# Fitting a minibinder to a YtkA-like domain

A binder that settles on an exposed β-sheet has to cover nonpolar side chains without stranding the charged ones beside them away from water. The YtkA-like domain-containing protein from Hyphomicrobiales poses this problem at a site where valine, phenylalanine and methionine share the strands with arginine and lysine, while the neighboring loops carry acidic residues.

Target sequence: MKLHFSAAALGLAVVFLDSQAFAGANDYEFQAVSNDFKAGSGRDVAVRLIHKPTGKPVTGAVLFRSRLDMSPDGMGDMTGKLAADASSEPGLYRFKADLTMAGSWALKLMAKVPGESETVEGTVLIQAKD

Starting minibinder, 68 residues: MSKEEKFMADLRRRMKEALEENKGKGLSKEELAVMLLKILSELVEEYGIEDDSVMFQAADMLLELLAQ

The two are predicted to dock like this:
Amino acid sequence: MKLHFSAAALGLAVVFLDSQAFAGANDYEFQAVSNDFKAGSGRDVAVRLIHKPTGKPVTGAVLFRSRLDMSPDGMGDMTGKLAADASSEPGLYRFKADLTMAGSWALKLMAKVPGESETVEGTVLIQAKD
Amino acid sequence: MSKEEKFMADLRRRMKEALEENKGKGLSKEELAVMLLKILSELVEEYGIEDDSVMFQAADMLLELLAQ
Repeated sequence: MKLHFSAAALGLAVVFLDSQAFAGANDYEFQAVSNDFKAGSGRDVAVRLIHKPTGKPVTGAVLFRSRLDMSPDGMGDMTGKLAADASSEPGLYRFKADLTMAGSWALKLMAKVPGESETVEGTVLIQAKD
Repeated sequence: MSKEEKFMADLRRRMKEALEENKGKGLSKEELAVMLLKILSELVEEYGIEDDSVMFQAADMLLELLAQ
């Protein structure tokens, strides 16, 4: 903890609200609905994007870049195919994912969130089992 | 026009056409968004777009068009 924050003590409650409003990409977290899958093609993977300060799921985001690879097992050049899938539930982002080998996979995502000027990005860890 | 400018112009045209073709069909915003994402994905591959800032702009255009 840095002790040089003393000058803003009384303003922190109000400034804290404003800071959270301006914090941008760091305020978000991708969360998997399920982290465990049988290895194979066309697996139904789903994530939510959570706005951490409010605890609310983000609706209307565009996941404009996605990558699925085995970097957690040191095999980052082993990739799986991904295709976006429609969801009837707002705030749920679905994919068909090819988890071609058993092991640990990273789902790496980049999103445009309405009202954010910077890319929101994160990684979700997935286990594929035989 | 640059590759990126041609990409953005073509993307806007195809997305607008897809929205017009599906007008009144009762598709949810989520269904429309996935439809536009498929168009984005196809054109990214067609034009060989690698730049994240161009991809972000394309996603921003997608949202703009859905809001209309």

The binder meets this surface with its second and third helices and the loop between them. All structures and binding effects here are computed rather than measured, so they may be mistaken. Each variant makes one substitution in the baseline, meaning the best design so far, and is compared with it.

## A59Y

Computed binding goes down sharply with A59Y. In helix 3 of the starting design, the binder's A59 rests against target V62, F64 and K112. With tyrosine there, no reliable bound arrangement emerges. The likely explanation is that a phenol ring cannot fit where a methyl group lets the helix lie close to the sheet. Alanine stays.

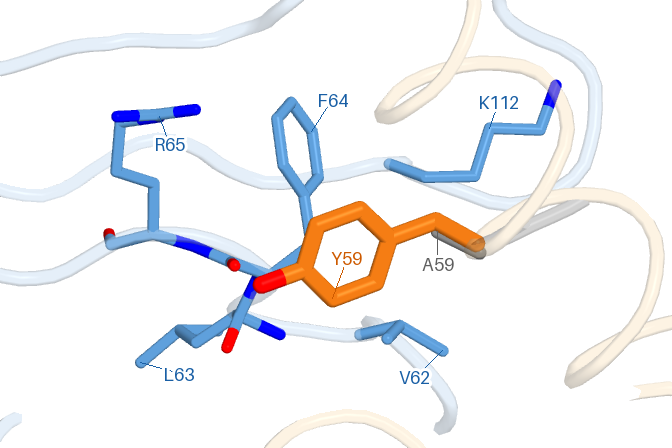
A59Y is laid onto the earlier design's pose, with the old side chain gray, the new one orange, and target V62, L63, F64, R65 and K112 blue. In every panel, a dashed line is a polar contact in that particular model; the text follows the consensus of the predictions, so the two can differ.

## L40M

The L40M variant is expected to be a stronger binder. Leucine at this helix 2 position makes no consistent contact with the target, whereas methionine reaches target F64. Its unbranched, flexible chain and polarizable sulfur suit an aromatic neighbor, although the new contact need not be the cause of the gain. M40 becomes part of the baseline.

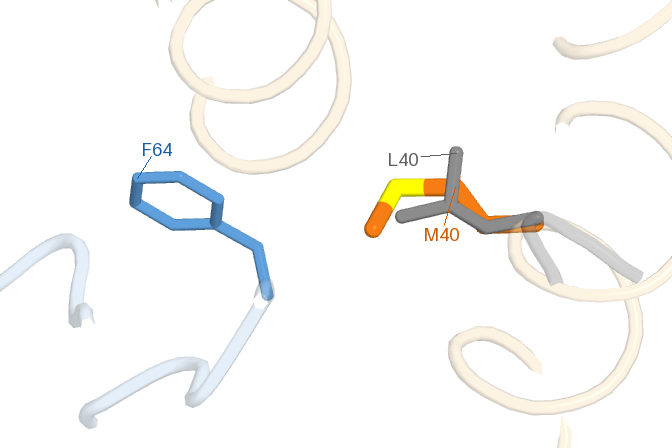
The binder's L40M substitution is shown with target F64.

## E30N

With E30N, computed binding goes down. The binder's E30, in helix 2, lies against target P90, while asparagine only grazes the target loop at S87, E89 and P90. The shorter side chain may offer too little surface to the proline ring, but the charge is removed too, and the two effects cannot be separated. The baseline keeps E30.

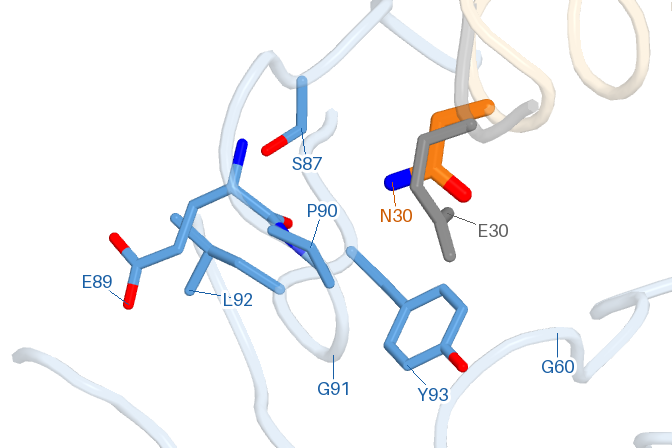
E30N is shown with target residues including S87, E89 and P90.

## L63F

L63F is expected to make a much weaker binder. The binder's L63, in helix 3, nestles among target V62, K112 and P114, and the phenylalanine variant cannot be placed on the target with confidence. Both side chains are hydrophobic, so the trouble is probably the size and rigidity of the ring. Leucine is retained.

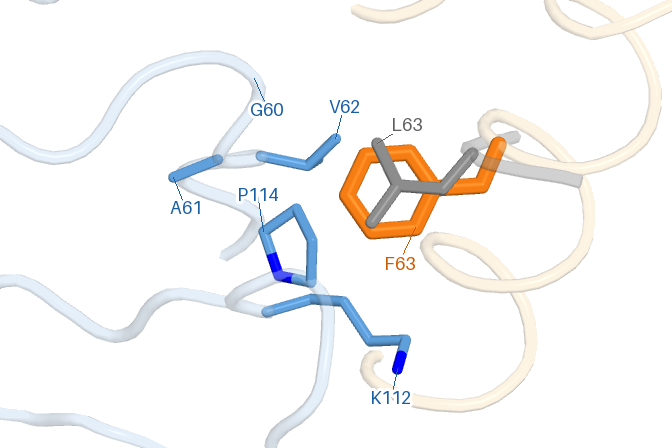
The binder's L63F substitution is shown with target G60, A61, V62, K112 and P114.

## D60G

D60G leaves computed binding about the same. The binder's D60, in helix 3, lies against target K112 and forms a salt bridge with it, whereas glycine hardly reaches the lysine. Elsewhere, binder D52 gains packing against target R65. That may compensate, or the salt bridge may be worth little, as is common for ion pairs exposed to water. The baseline keeps D60.

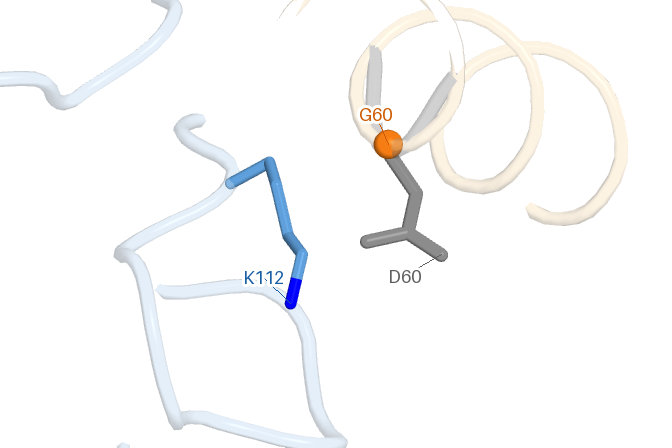
D60G is shown beside target K112.

## D52E

Computed binding goes up with D52E. Aspartate at this helix 3 position forms a salt bridge with target R65 and touches target M110. Glutamate gives up the salt bridge, packs against target F64, M110 and T119, and hydrogen-bonds to T119. The extra methylene appears to bring the same charge to a better-placed partner while adding nonpolar contact. E52 joins M40 in the baseline.

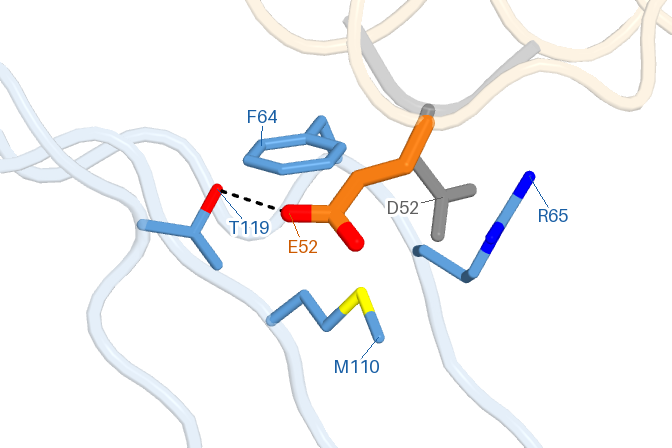
D52E is shown with target F64, R65, M110 and T119.

## F56Y

F56Y sends computed binding far down. The binder's F56, in helix 3, contacts target F64, K112, S117, E118 and T119. Tyrosine preserves most of this packing and adds hydrogen bonds to target K112 and the backbone of E116 and S117, but binder E52 no longer packs against target T119.

New hydrogen bonds do not guarantee a gain, because the groups involved must first give up their bonds to water. That cost, or the disturbance at E52, may outweigh the benefit here. F56 stays.

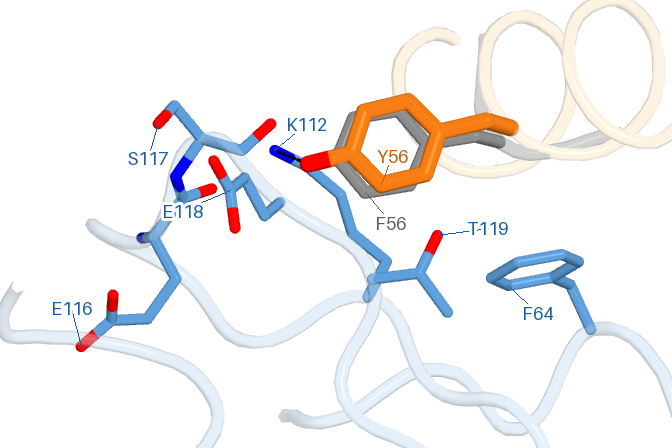
F56Y is shown among target F64, K112, E116, S117, E118 and T119.

## E52Q

The E52Q variant is expected to be a far weaker binder. Glutamine still touches target M110, but it loses glutamate's packing against target F64 and T119 and the hydrogen bond to T119. Since the two side chains are nearly the same size, length alone seems insufficient, and the carboxylate probably matters. The baseline retains E52.

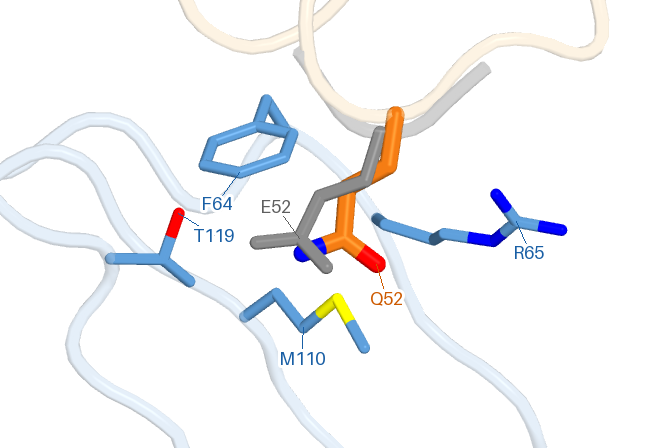
E52Q is shown with target F64, R65, M110 and T119.

## D60K

Reversing a charge with D60K drives computed binding down steeply. The binder's new lysine still lies against target K112, but the salt bridge is gone. Glycine also removes that bridge with little effect, so the more plausible cause is repulsion between neighboring positive charges, perhaps aggravated by the longer chain. D60 remains.

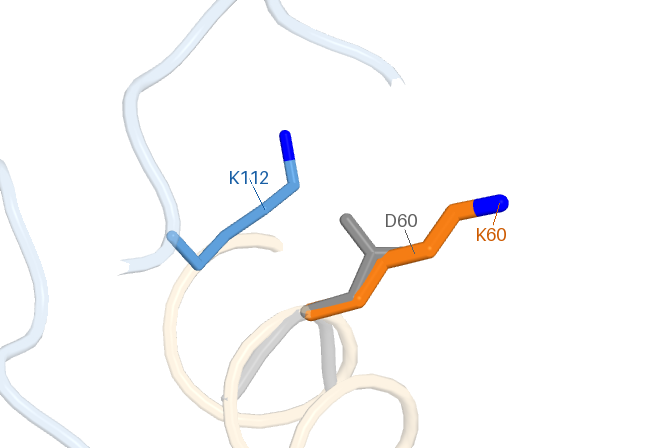
D60K is shown next to target K112.

## L37A

Computed binding goes down a long way with L37A. In the baseline, L37 extends from binder helix 2 to the target's L63, while alanine has no lasting contact with the target. Trimming the leucine probably leaves a gap in the hydrophobic packing, and it might also loosen the binder's own helical bundle. The substitution is not kept.

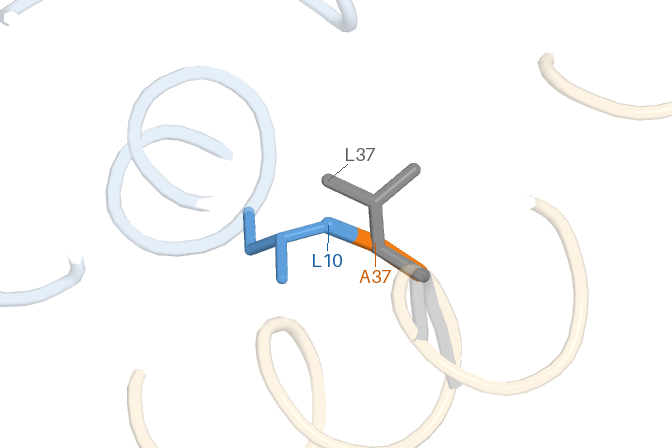
L37A is shown with the old binder laid onto the new pose and target L10 drawn.

## M55F

A much weaker binder is expected from M55F. Methionine and phenylalanine at this helix 3 position both touch target F64 and R65, so the differences lie elsewhere. Binder L37 gains contact with target V62, but binder E50 loses its backbone hydrogen bond to target R65, and binder E52 comes away from target F64. The bulky ring seems to fit only by shifting its neighbors. M55 stays.

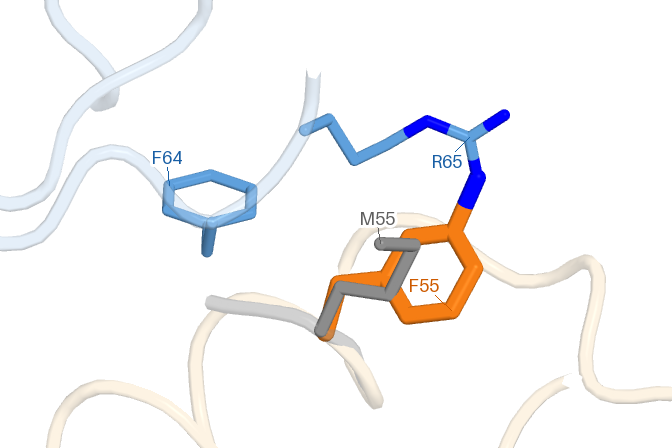
M55F is shown with target F64 and R65.

## E52M

With E52M, computed binding goes down sharply. Methionine lies against target R65 and M110, giving up glutamate's contacts with target F64 and T119, including the hydrogen bond. Target R65 also loses its backbone hydrogen bond with binder E50 and its packing with binder M55. As with glutamine, a neutral chain of similar reach appears unable to stand in for the carboxylate. E52 is kept.

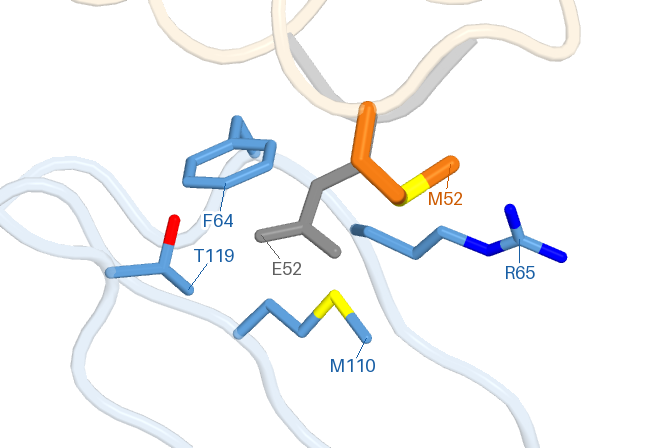
E52M is shown among target F64, R65, M110 and T119.

## A59L

The A59L variant is expected to bind far more weakly. Where the binder's alanine fits against target V62, F64 and K112, leucine yields no dependable model of the complex. An aliphatic replacement thus fares as poorly as the aromatic tyrosine, which points to a lack of room as the shared cause. The baseline keeps A59.

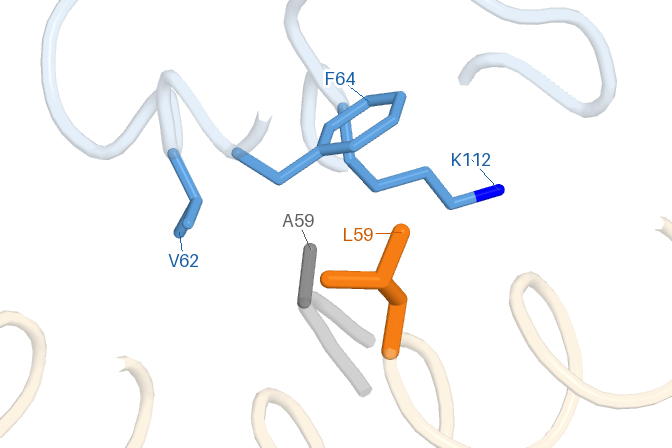
A59L is shown with target V62, F64 and K112.

## M55L

Computed binding goes down with M55L. Leucine holds on to target F64 but loses methionine's contact with target R65. Taken with the phenylalanine result, this suggests that the position suits a slender, flexible chain, long enough to reach both target residues without displacing anything nearby. Methionine remains.

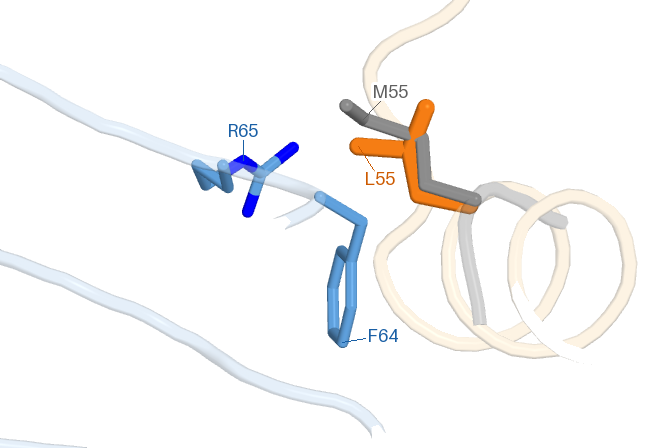
M55L is shown beside target F64 and R65.

## M40S

M40S makes little difference to computed binding. Serine loses the contact with target F64, and binder E50 loses its backbone hydrogen bond to target R65. The contacts do not explain why this is tolerated when methionine earlier improved on leucine, although the baseline has since acquired E52. Neither lost interaction seems essential in this setting. With no gain from serine, M40 stays.

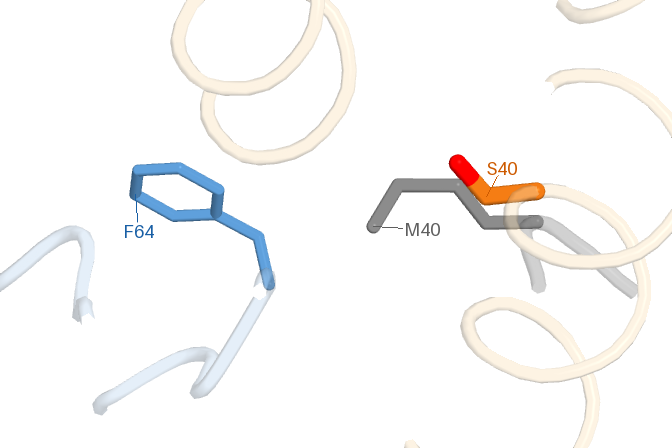
M40S is shown with target F64.

## E31R

The E31R variant is expected to bind about as well as the baseline. The binder's E31, in helix 2, only brushes target S87, while arginine rests against target A86. Tolerance of a charge reversal suggests a position at the rim of the interface, where either side chain can keep its charge in water. E31 is retained.

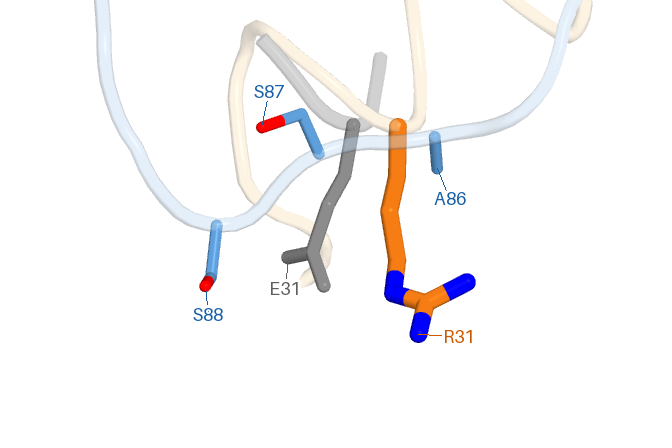
E31R is shown with target A86, S87 and S88.

## D60S

Computed binding holds roughly steady with D60S. Serine gives up the salt bridge and keeps only a glancing contact with target K112. This agrees with the glycine variant and supports the inference that the binder's position 60 can do without a negative charge, even though it does not tolerate lysine. The baseline is unchanged.

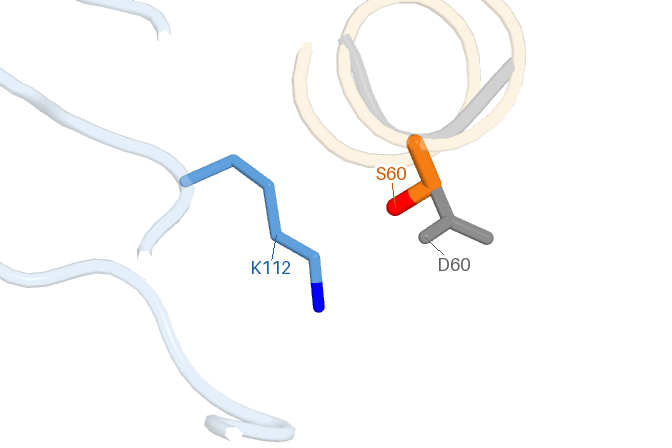
D60S is shown beside target K112.

## A33I

Computed binding goes up sharply with A33I. Alanine at this helix 2 position has no persistent contact with the target, whereas isoleucine reaches target G60. Glycine has no side chain, so its backbone lies open to a nonpolar group of sufficient reach. Isoleucine probably fills an empty space over this loop and extends the packed surface. I33 is carried into the baseline.

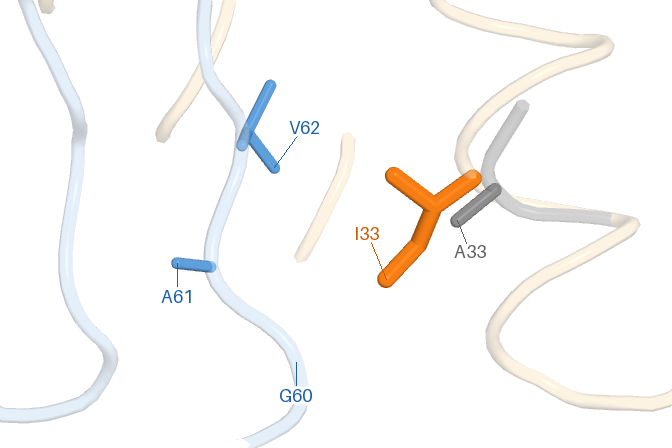
A33I is shown with target G60, A61 and V62.

## L63I

L63I leaves computed binding essentially level. Isoleucine touches target V62, K112 and P114, just as the binder's leucine does. Set beside the phenylalanine result, this suggests that the site accepts a change in branching, provided that the side chain stays aliphatic and similar in volume. The baseline keeps leucine.

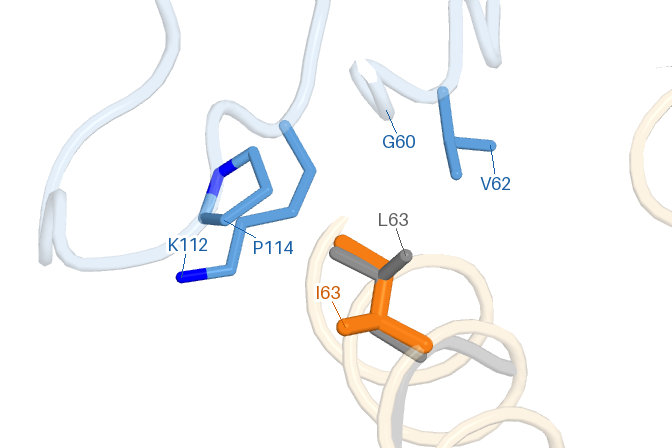
The binder's L63I substitution is shown with target G60, V62, K112 and P114.

## The resulting design: A33I, L40M and D52E

The best design overall carries A33I, L40M and D52E. It is expected to be a much stronger binder than the starting design, and its interface is predicted with confidence.

Final sequence: MSKEEKFMADLRRRMKEALEENKGKGLSKEELIVMLLKIMSELVEEYGIEDESVMFQAADMLLELLAQ

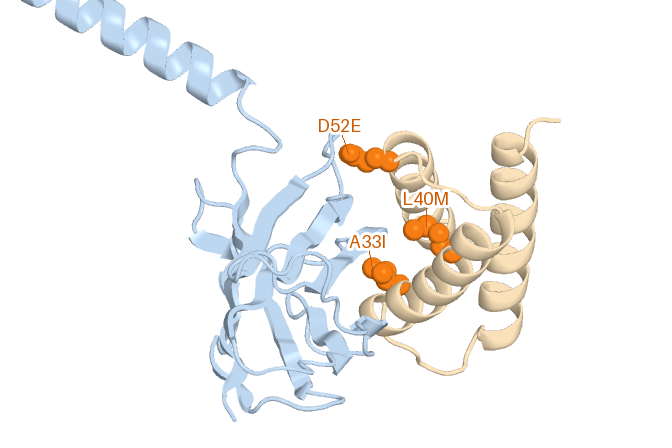
The whole final complex is shown with the target pale blue, the binder pale orange, and the side chains that differ from the start as orange spheres.

## What this target wants from a binder

The predictions favor a closely fitted helix 3 across target V62, F64 and K112. On the binder, this means a small alanine at 59, a flexible methionine at 55, phenylalanine at 56, and leucine or isoleucine at 63. At binder position 52 they favor glutamate, which seems to combine the reach and the carboxylate needed to engage target T119.

On helix 2, the predictions favor substantial aliphatic side chains, with isoleucine at 33 over target G60 and leucine at 37 against target L63. Glutamate is preferred to asparagine at binder position 30, beside target P90. Methionine at 40 improves on leucine, though serine does about as well in a later baseline. Binder position 31 accepts either glutamate or arginine, and position 60 accepts aspartate, glycine or serine.

The predictions weigh against extra bulk at binder positions 59 and 63, a ring or branch at 55, an added hydroxyl at 56, trimming at 37, neutral replacements at 52, and a lysine at 60 facing target K112. Overall, they favor filling open space beside the interface while preserving the close fit at its center.